# Designing a nanobody against 3-hydroxyacyl-ACP dehydratase

The target is 3-hydroxyacyl-ACP dehydratase from Betaproteobacteria: MEVESALEFAADHPAFEGHFPGAPIVPGVLLLDAALHALEQSGHVVTEVASAKFLRPVGPGESLSLACQLERTGRARFVMSRGPENVASGQLVLGANA

The starting binder, a nanobody numbered sequentially along its chain: QVQLQESGGGLVQAGGSLRLSCAASGRTLSIRTMGWFRQAPGTEREFVAAIGTLVGDTYYADSVKGRFTISIDKAKNTVYLQMNSLKPEDTAVYYCAAARRLTRGGDYEYWGQGTQVTVSS

Co-folded model of the target and the binder:
Amino acid sequence: MEVESALEFAADHPAFEGHFPGAPIVPGVLLLDAALHALEQSGHVVTEVASAKFLRPVGPGESLSLACQLERTGRARFVMSRGPENVASGQLVLGANA
Amino acid sequence: QVQLQESGGGLVQAGGSLRLSCAASGRTLSIRTMGWFRQAPGTEREFVAAIGTLVGDTYYADSVKGRFTISIDKAKNTVYLQMNSLKPEDTAVYYCAAARRLTRGGDYEYWGQGTQVTVSS
């Protein structure tokens, strides 16, 4: 089973302090939040981040694609890409369905 | 449904310390941020501090940075606010809040009833 979604982070996103001076980078915890949210919108509960890698910096307003692959072991893998280029990936632990 | 219950408020002299607690109950697995806000009479409610529940990342208002520390005990679903070097300006009702998304000062969905903190000079 696979979950796919498109992502973009506005400079005024509520997780930020209200501005990005200079050349801001989307924090890795915000990328994780987006992956968790996508899985939860599909009816899955995430209980743990087992691993995460942040491969390239992401700026506000950049278009990203998220793909999540559900595994039989009660885990999900996610990959975020900017066009053909992976920018983040990781593995999440799922709980009982909500 | 998430319920939040604050405790630990009271009267303290300037320069003193106080520790607030907020216990969360109900459907807490989806909570991604817990935070503290405060409101003094005649002012708008203002952000104080927040902590992300999965990574433990913390965020503070400039006015409390270096004096207040937010922490979480995930096993008890309880967040704490350690308030040191208290000033009369810190006098307010302090509210615990929770959100299903990572945030700092916006989009909190659940709120406690508040606990009074009074700092005397």

Structures and outcomes here are computed, not measured: every verdict on binding is a prediction resting on a score for a modelled interface.

## 1. V55→I in CDR2

Problem: The binder's V55 sits in CDR2 and packs against V29, on a helix of the target. Isoleucine is also a greasy, branched side chain, just one carbon larger. Would V55→I be a gain or a loss for binding to the target?

Solution: Neither one, by the prediction. The baseline stays as it was. I55 makes only slight contact with the target's V29 and L32, and the binder's R104, over in CDR3, loses its backbone hydrogen bond with the target's P14. The likely reason for the flat result is that the mutation swaps one hydrophobic side chain for another, leaving the character of this spot unchanged.

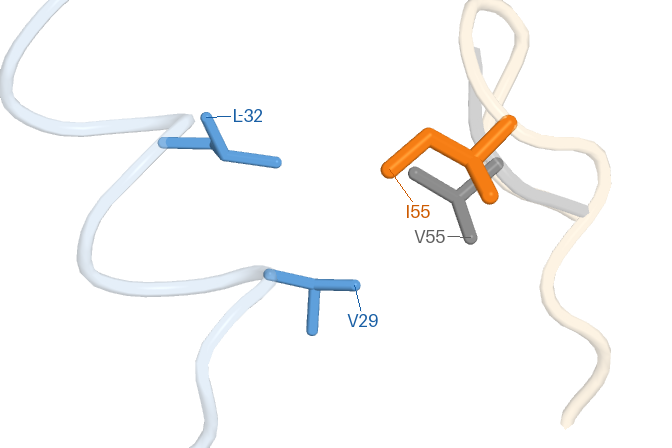
Close-up of V55→I beside target residues V29 and L32, with the old side chain in gray, the new one in orange and the target in blue. Here and below, any dashes link polar atoms that lie close in one sampled model; a bond that most other predictions lack is treated as absent in the text.

## 2. L102→S in CDR3

Problem: The binder's L102 is in CDR3. Its side chain packs on the target's V29 and D33, and its backbone hydrogen-bonds to D33. Serine is small and polar. What verdict would you give L102→S for binding the target?

Solution: Unfavourable; predicted binding goes down by a large margin, and the baseline is kept. The model can't place S102 reliably, so there are no new contacts to read. A plausible reason is the loss of hydrophobic bulk: serine has little to offer a valine such as V29.

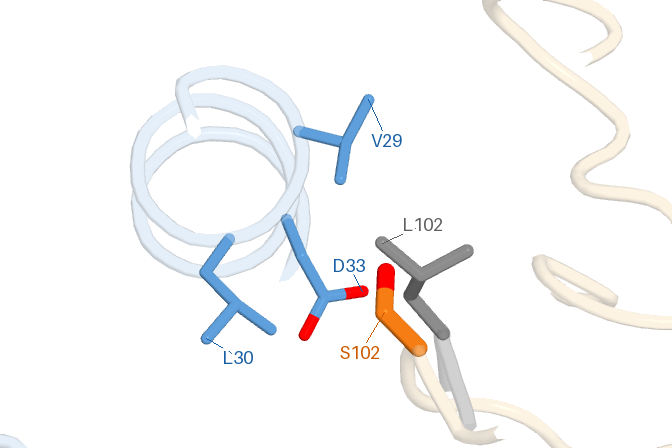
Close-up of L102→S, with target residues V29, L30 and D33.

## 3. R101→G in CDR3

Problem: Next door in CDR3, the binder's R101 forms a salt bridge with the target's D33, and it both packs on and hydrogen-bonds to the target's H37. Glycine has no side chain at all. Is predicted binding better or worse after R101→G?

Solution: Worse, and by a wide margin, in the prediction. The baseline doesn't change. No trustworthy position emerges for G101. Still, glycine can't form a salt bridge, so losing the positive charge opposite D33 probably accounts for much of the drop.

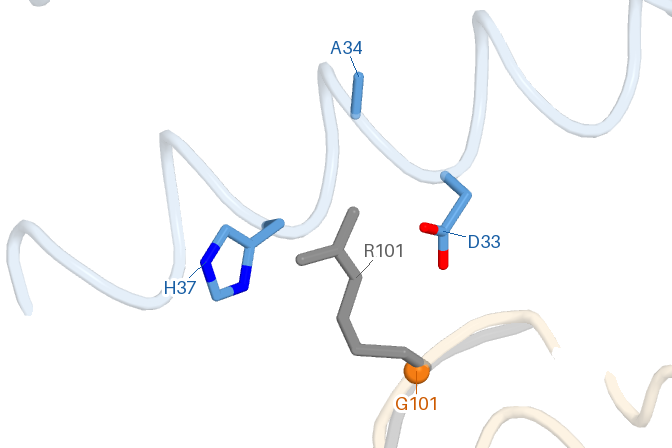
Close-up of R101→G, laid onto the earlier design's pose, with target residues D33, A34 and H37.

## 4. R32→L in CDR1

Problem: The binder's R32, in CDR1, packs on the target's L36, forms a salt bridge with E40 on the same helix, and hydrogen-bonds to the backbone of V46 in a nearby loop. Leucine could keep the greasy contact but none of the polar ones. Does binding survive R32→L intact?

Solution: No, it is predicted to weaken severely, so R32 remains in the baseline. The modelled placement of L32 is too uncertain to interpret. The chemistry suggests a reason: leucine has neither charge nor hydrogen-bonding groups in its side chain, which leaves E40 without its partner.

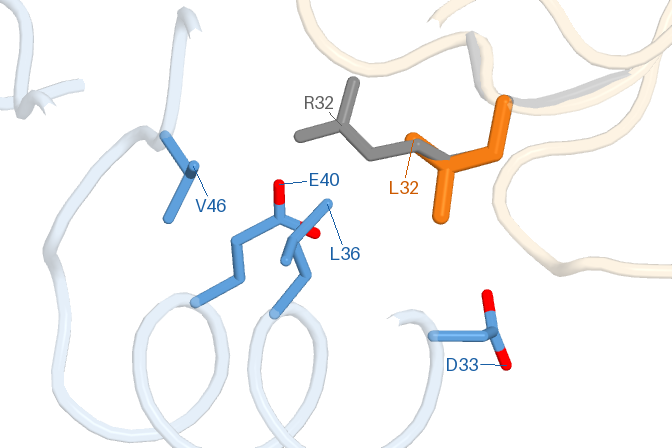
Close-up of R32→L, laid onto the earlier design's pose, with target residues D33, L36, E40 and V46.

## 5. G52→H/L54→I/D57→F in CDR2

Problem: This candidate changes three CDR2 residues of the binder together. G52 makes no steady contact with the target, L54 packs on the target's L36, and D57 lies against the target's V29. Hey, G52→H/L54→I/D57→F: good idea or bad idea for binding?

Solution: Good idea, with a plain rise in predicted affinity. All three mutations carry forward into the new baseline. H52 now packs on the target's V29 and D33 and hydrogen-bonds to D33. I54 keeps L36 and adds T47 and E48, while F57 still packs on V29. There is a cost in CDR1, where R32 keeps its salt bridge with E40 but loses L36 and the V46 backbone. A likely contribution is the new polar partner for D33, though the three changes came together and their shares can't be separated.

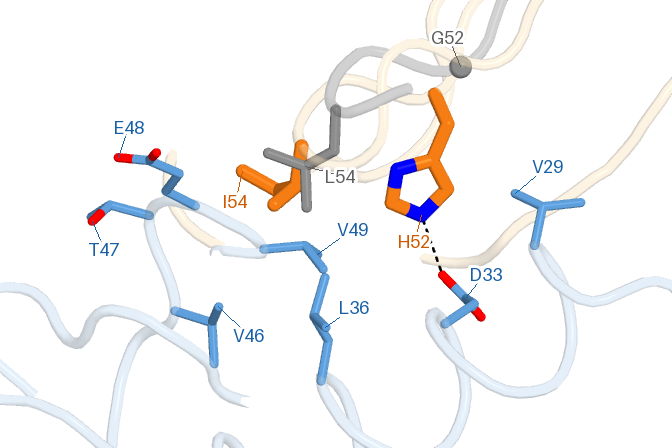
Close-up of L54→I and G52→H, with target residues V29, D33, L36, V46, T47, E48 and V49.

## 6. R101→L in CDR3

Problem: In the new baseline, the binder's R101 still has its salt bridge with the target's D33 and still packs on H37. Leucine keeps a sizeable side chain but drops the charge. Would R101→L be a gain or a loss for binding to the target?

Solution: A loss, and a large one, according to the prediction. R101 stays. The model gives no dependable pose for L101. Bulk without charge seems not to be enough here, which fits the earlier glycine result: D33 is acidic, and leucine can't answer it.

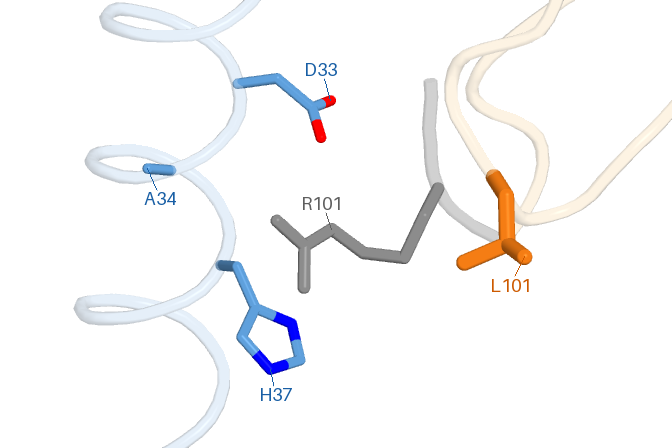
Close-up of R101→L, with target residues D33, A34 and H37.

## 7. R32→H in CDR1

Problem: The binder's R32 now holds on to the target only through its salt bridge with E40. Histidine is shorter, aromatic and still polar. What verdict would you give R32→H for binding the target?

Solution: Favourable; predicted binding goes up plainly, and H32 joins the baseline. The new side chain hydrogen-bonds to both D33 and E40 of the target and packs on D33, L36, H37 and E40. Elsewhere, the binder's I54 loses its contact with T47. The gain probably comes from histidine's mix of polarity and a flat ring, which suits a patch holding both acids and the greasy L36.

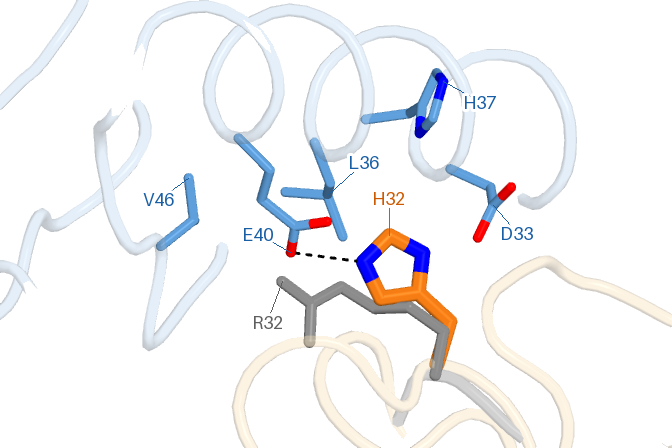
Close-up of R32→H, with target residues D33, L36, H37, E40 and V46.

## 8. H52→Y in CDR2

Problem: The binder's H52 packs on the target's V29 and D33 and hydrogen-bonds to D33. Tyrosine is also aromatic and can also hydrogen-bond, but it is larger. Is predicted binding better or worse after H52→Y?

Solution: Much worse, the model suggests, so H52 stays in the baseline. Y52 touches only V29, and the whole pose shifts. The binder's H32 loses its hydrogen bond to D33 as well, although it picks up one to the backbone of V46, and I54 gains contacts with T47 and V49. Tyrosine's extra size may be what disturbs the fit, and D33 loses two polar partners at once.

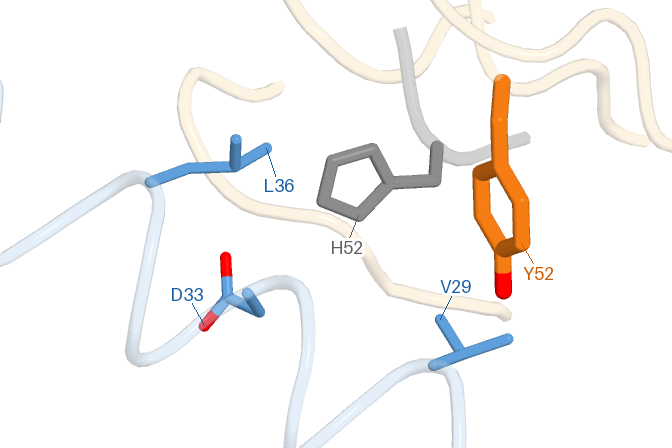
Close-up of H52→Y, with target residues V29, D33 and L36.

## 9. R101→N in CDR3

Problem: The binder's R101 bridges to the target's D33 and packs on H37. Asparagine is polar but shorter and uncharged. Does binding survive R101→N intact?

Solution: No, it is expected to weaken, though less drastically than with glycine or leucine here. The baseline holds. N101 hydrogen-bonds to the target's H37 but no longer reaches D33, and the binder's D107 loses its contact with P14. Polarity may rescue part of the interaction, while the missing positive charge would explain why it isn't a full replacement.

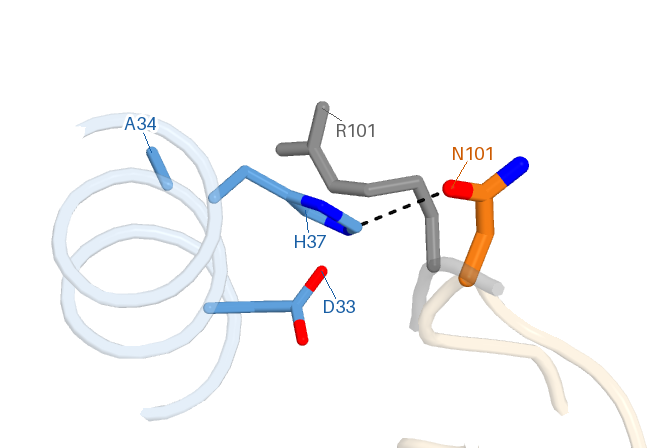
Close-up of R101→N, with target residues D33, A34 and H37.

## 10. T103→A in CDR3

Problem: The binder's T103, in CDR3, only grazes P14 and A15 in a loop of the target. Alanine trims it to a single methyl group. Hey, T103→A: good idea or bad idea for binding?

Solution: Neither, really. Predicted binding holds steady, and the baseline keeps T103. A103 has no steady contact with the target, and the nearby L102, R104 and D107 each lose one packing contact. The simplest reading is that T103 was contributing little to begin with.

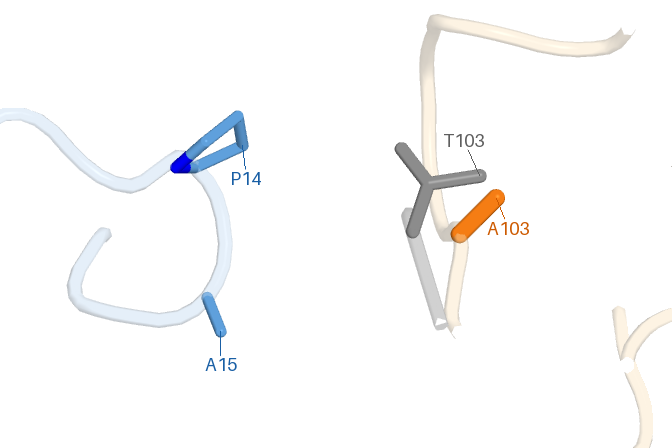
Close-up of T103→A, with target residues P14 and A15.

## 11. F57→M in CDR2

Problem: The binder's F57 packs on the target's V29. Methionine is hydrophobic too, but flexible and not aromatic. Would F57→M be a gain or a loss for binding to the target?

Solution: Neither one; the prediction is about level, and F57 stays in the baseline. M57 packs on V29 just as the phenylalanine does, while the binder's R104 loses its packing on E17. This hints that V29 asks for a greasy neighbour here rather than an aromatic ring in particular.

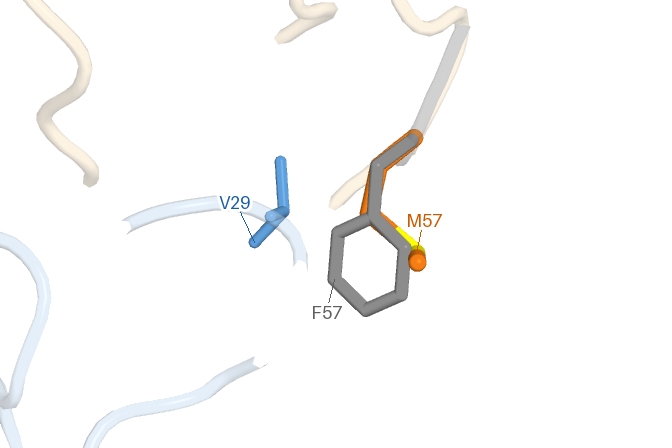
Close-up of F57→M, with target residue V29.

## 12. D107→E in CDR3

Problem: The binder's D107, late in CDR3, packs on the target's P14. Glutamate carries the same negative charge on a side chain one carbon longer. What verdict would you give D107→E for binding the target?

Solution: Neutral; predicted binding is flat, and the baseline keeps D107. E107 makes no steady contact with the target, so the touch on P14 is gone at no visible cost. That contact probably carries little weight, as P14 has no charge for either acid to pair with.

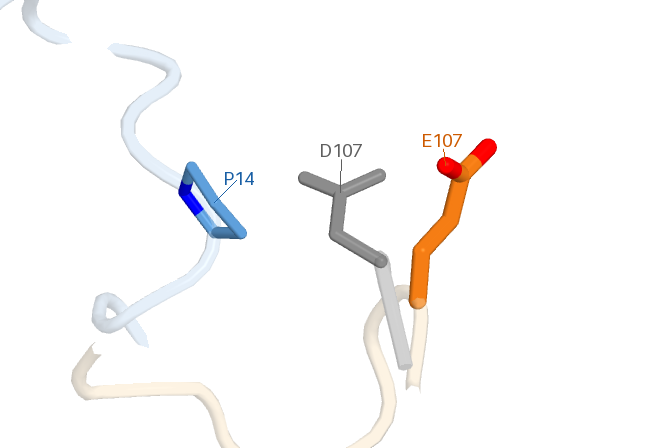
Close-up of D107→E, with target residue P14.

## 13. I54→Y/R101→Q/G106→T in CDR2 and CDR3

Problem: Three of the binder's residues change at once. I54, in CDR2, packs on the target's L36 and E48. R101, in CDR3, has its salt bridge with D33 and packs on H37. G106, also in CDR3, lightly touches P14 and E17. Is predicted binding better or worse after I54→Y/R101→Q/G106→T?

Solution: Far worse, according to the model, and the baseline stands. None of the three new side chains gets a pose worth trusting. Glutamine is neutral, so losing the charge opposite D33 is a reasonable suspect given the other results at 101, but this candidate can't show which mutation does the damage.

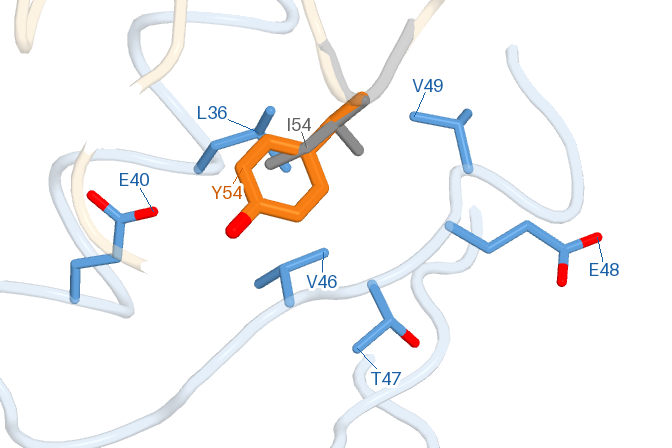
Close-up of I54→Y, laid onto the earlier design's pose, with target residues L36, E40, V46, T47, E48 and V49.

## 14. H32→K in CDR1

Problem: The binder's H32 hydrogen-bonds to the target's D33 and E40 and packs on D33, L36, H37 and E40. Lysine brings a full positive charge on a long, flexible chain. Does binding survive H32→K intact?

Solution: No, predicted binding falls sharply, and H32 is retained. K32 does form a salt bridge with E40 and packs on L36, but its contacts with D33 and H37 are gone. A charge facing E40 seems insufficient by itself; histidine's broader set of contacts is the likelier source of its advantage.

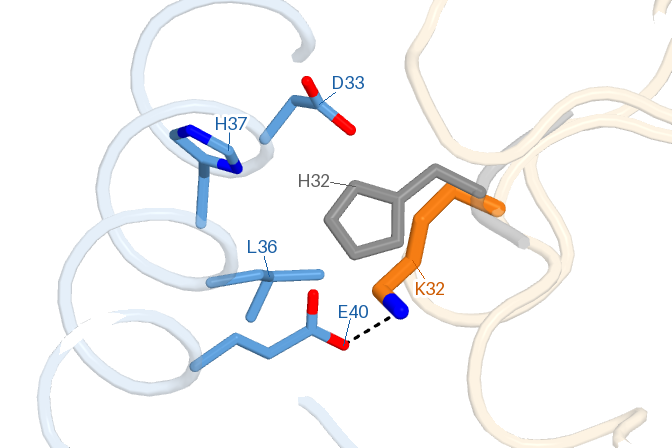
Close-up of H32→K, with target residues D33, L36, H37 and E40.

## 15. L102→K in CDR3

Problem: The binder's L102 now packs on A15, V29, L30 and D33 of the target, and its backbone still hydrogen-bonds to D33. Lysine is long enough to reach an acid but ends in a charge. Hey, L102→K: good idea or bad idea for binding?

Solution: Bad idea; predicted binding drops steeply, and L102 stays. K102 can't be placed with any confidence. The probable trouble is a charged group put among A15, V29 and L30, which are all hydrophobic, and the nearby D33 doesn't appear to compensate.

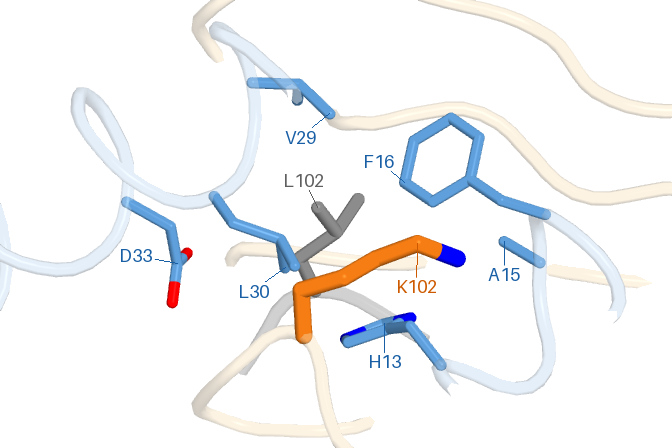
Close-up of L102→K, with target residues H13, A15, F16, V29, L30 and D33.

## 16. G105→N in CDR3

Problem: The binder's G105, in CDR3, uses its backbone to hydrogen-bond to the target's E17. Asparagine adds a polar side chain. Would G105→N be a gain or a loss for binding to the target?

Solution: A gain, by the prediction, and a plain one, so N105 enters the baseline. N105 itself only brushes P14, and the hydrogen bond to E17 is lost. The improvements appear elsewhere: the binder's Y59 now hydrogen-bonds to the backbone of A15, and T103 packs on P14. These may help, but N105's own contacts don't explain the result.

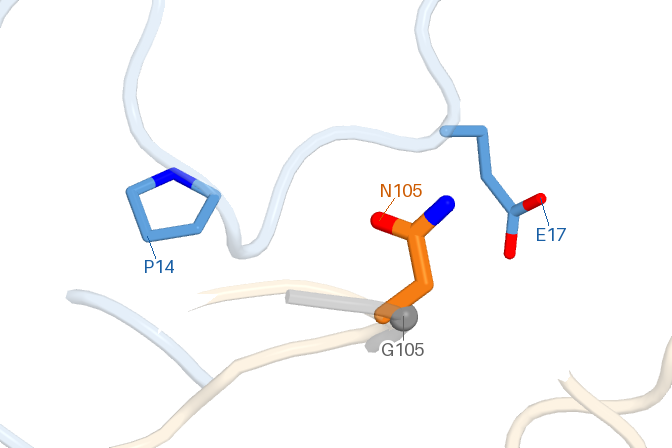
Close-up of G105→N, with target residues P14 and E17.

## The final design

The best design carries R32→H, G52→H, L54→I, D57→F and G105→N, and its predicted binding is far stronger than the start's: QVQLQESGGGLVQAGGSLRLSCAASGRTLSIHTMGWFRQAPGTEREFVAAIHTIVGFTYYADSVKGRFTISIDKAKNTVYLQMNSLKPEDTAVYYCAAARRLTRNGDYEYWGQGTQVTVSS

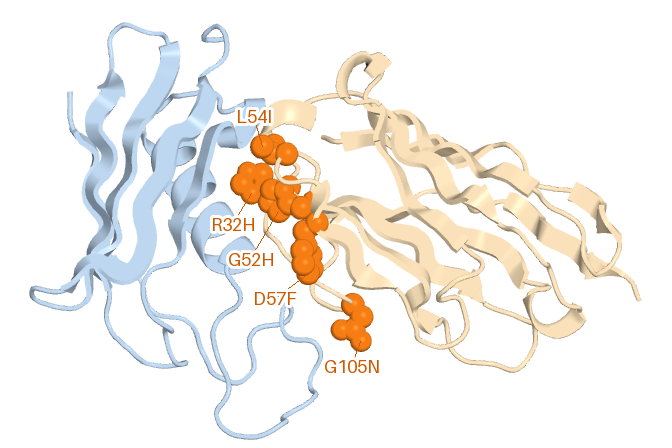
The whole final complex, with the target in pale blue, the binder in pale orange and the side chains that differ from the start as orange spheres.

## What this target wants from a binder

The predictions favor a binder that answers the acids on the target's helix, D33 and E40, while covering the greasy surface around them. Position 101 wants arginine, facing D33 and H37. Glycine, leucine and asparagine all lose there, asparagine least; glutamine appears only in a failed trio, so its own effect is unknown. Position 32 favors histidine, which touches both acids. Arginine is weaker, and leucine and lysine fail badly, so charge alone isn't the answer.

Position 102 needs a hydrophobic side chain against A15, V29 and L30, since both serine and lysine are costly. Position 52 favors histidine over the larger tyrosine; its advantage over glycine is less certain, because it arrived with two other mutations. For the same reason, isoleucine at 54 is only provisionally better than leucine.

Other positions are forgiving. Valine or isoleucine serves at 55, and phenylalanine or methionine at 57, all against V29. T103→A and D107→E change little, so the light contacts with P14 look expendable. Asparagine at 105 is favored, for reasons the contacts leave open. Above all, avoid removing the charge at 101, the greasy bulk at 102 or the histidine at 32.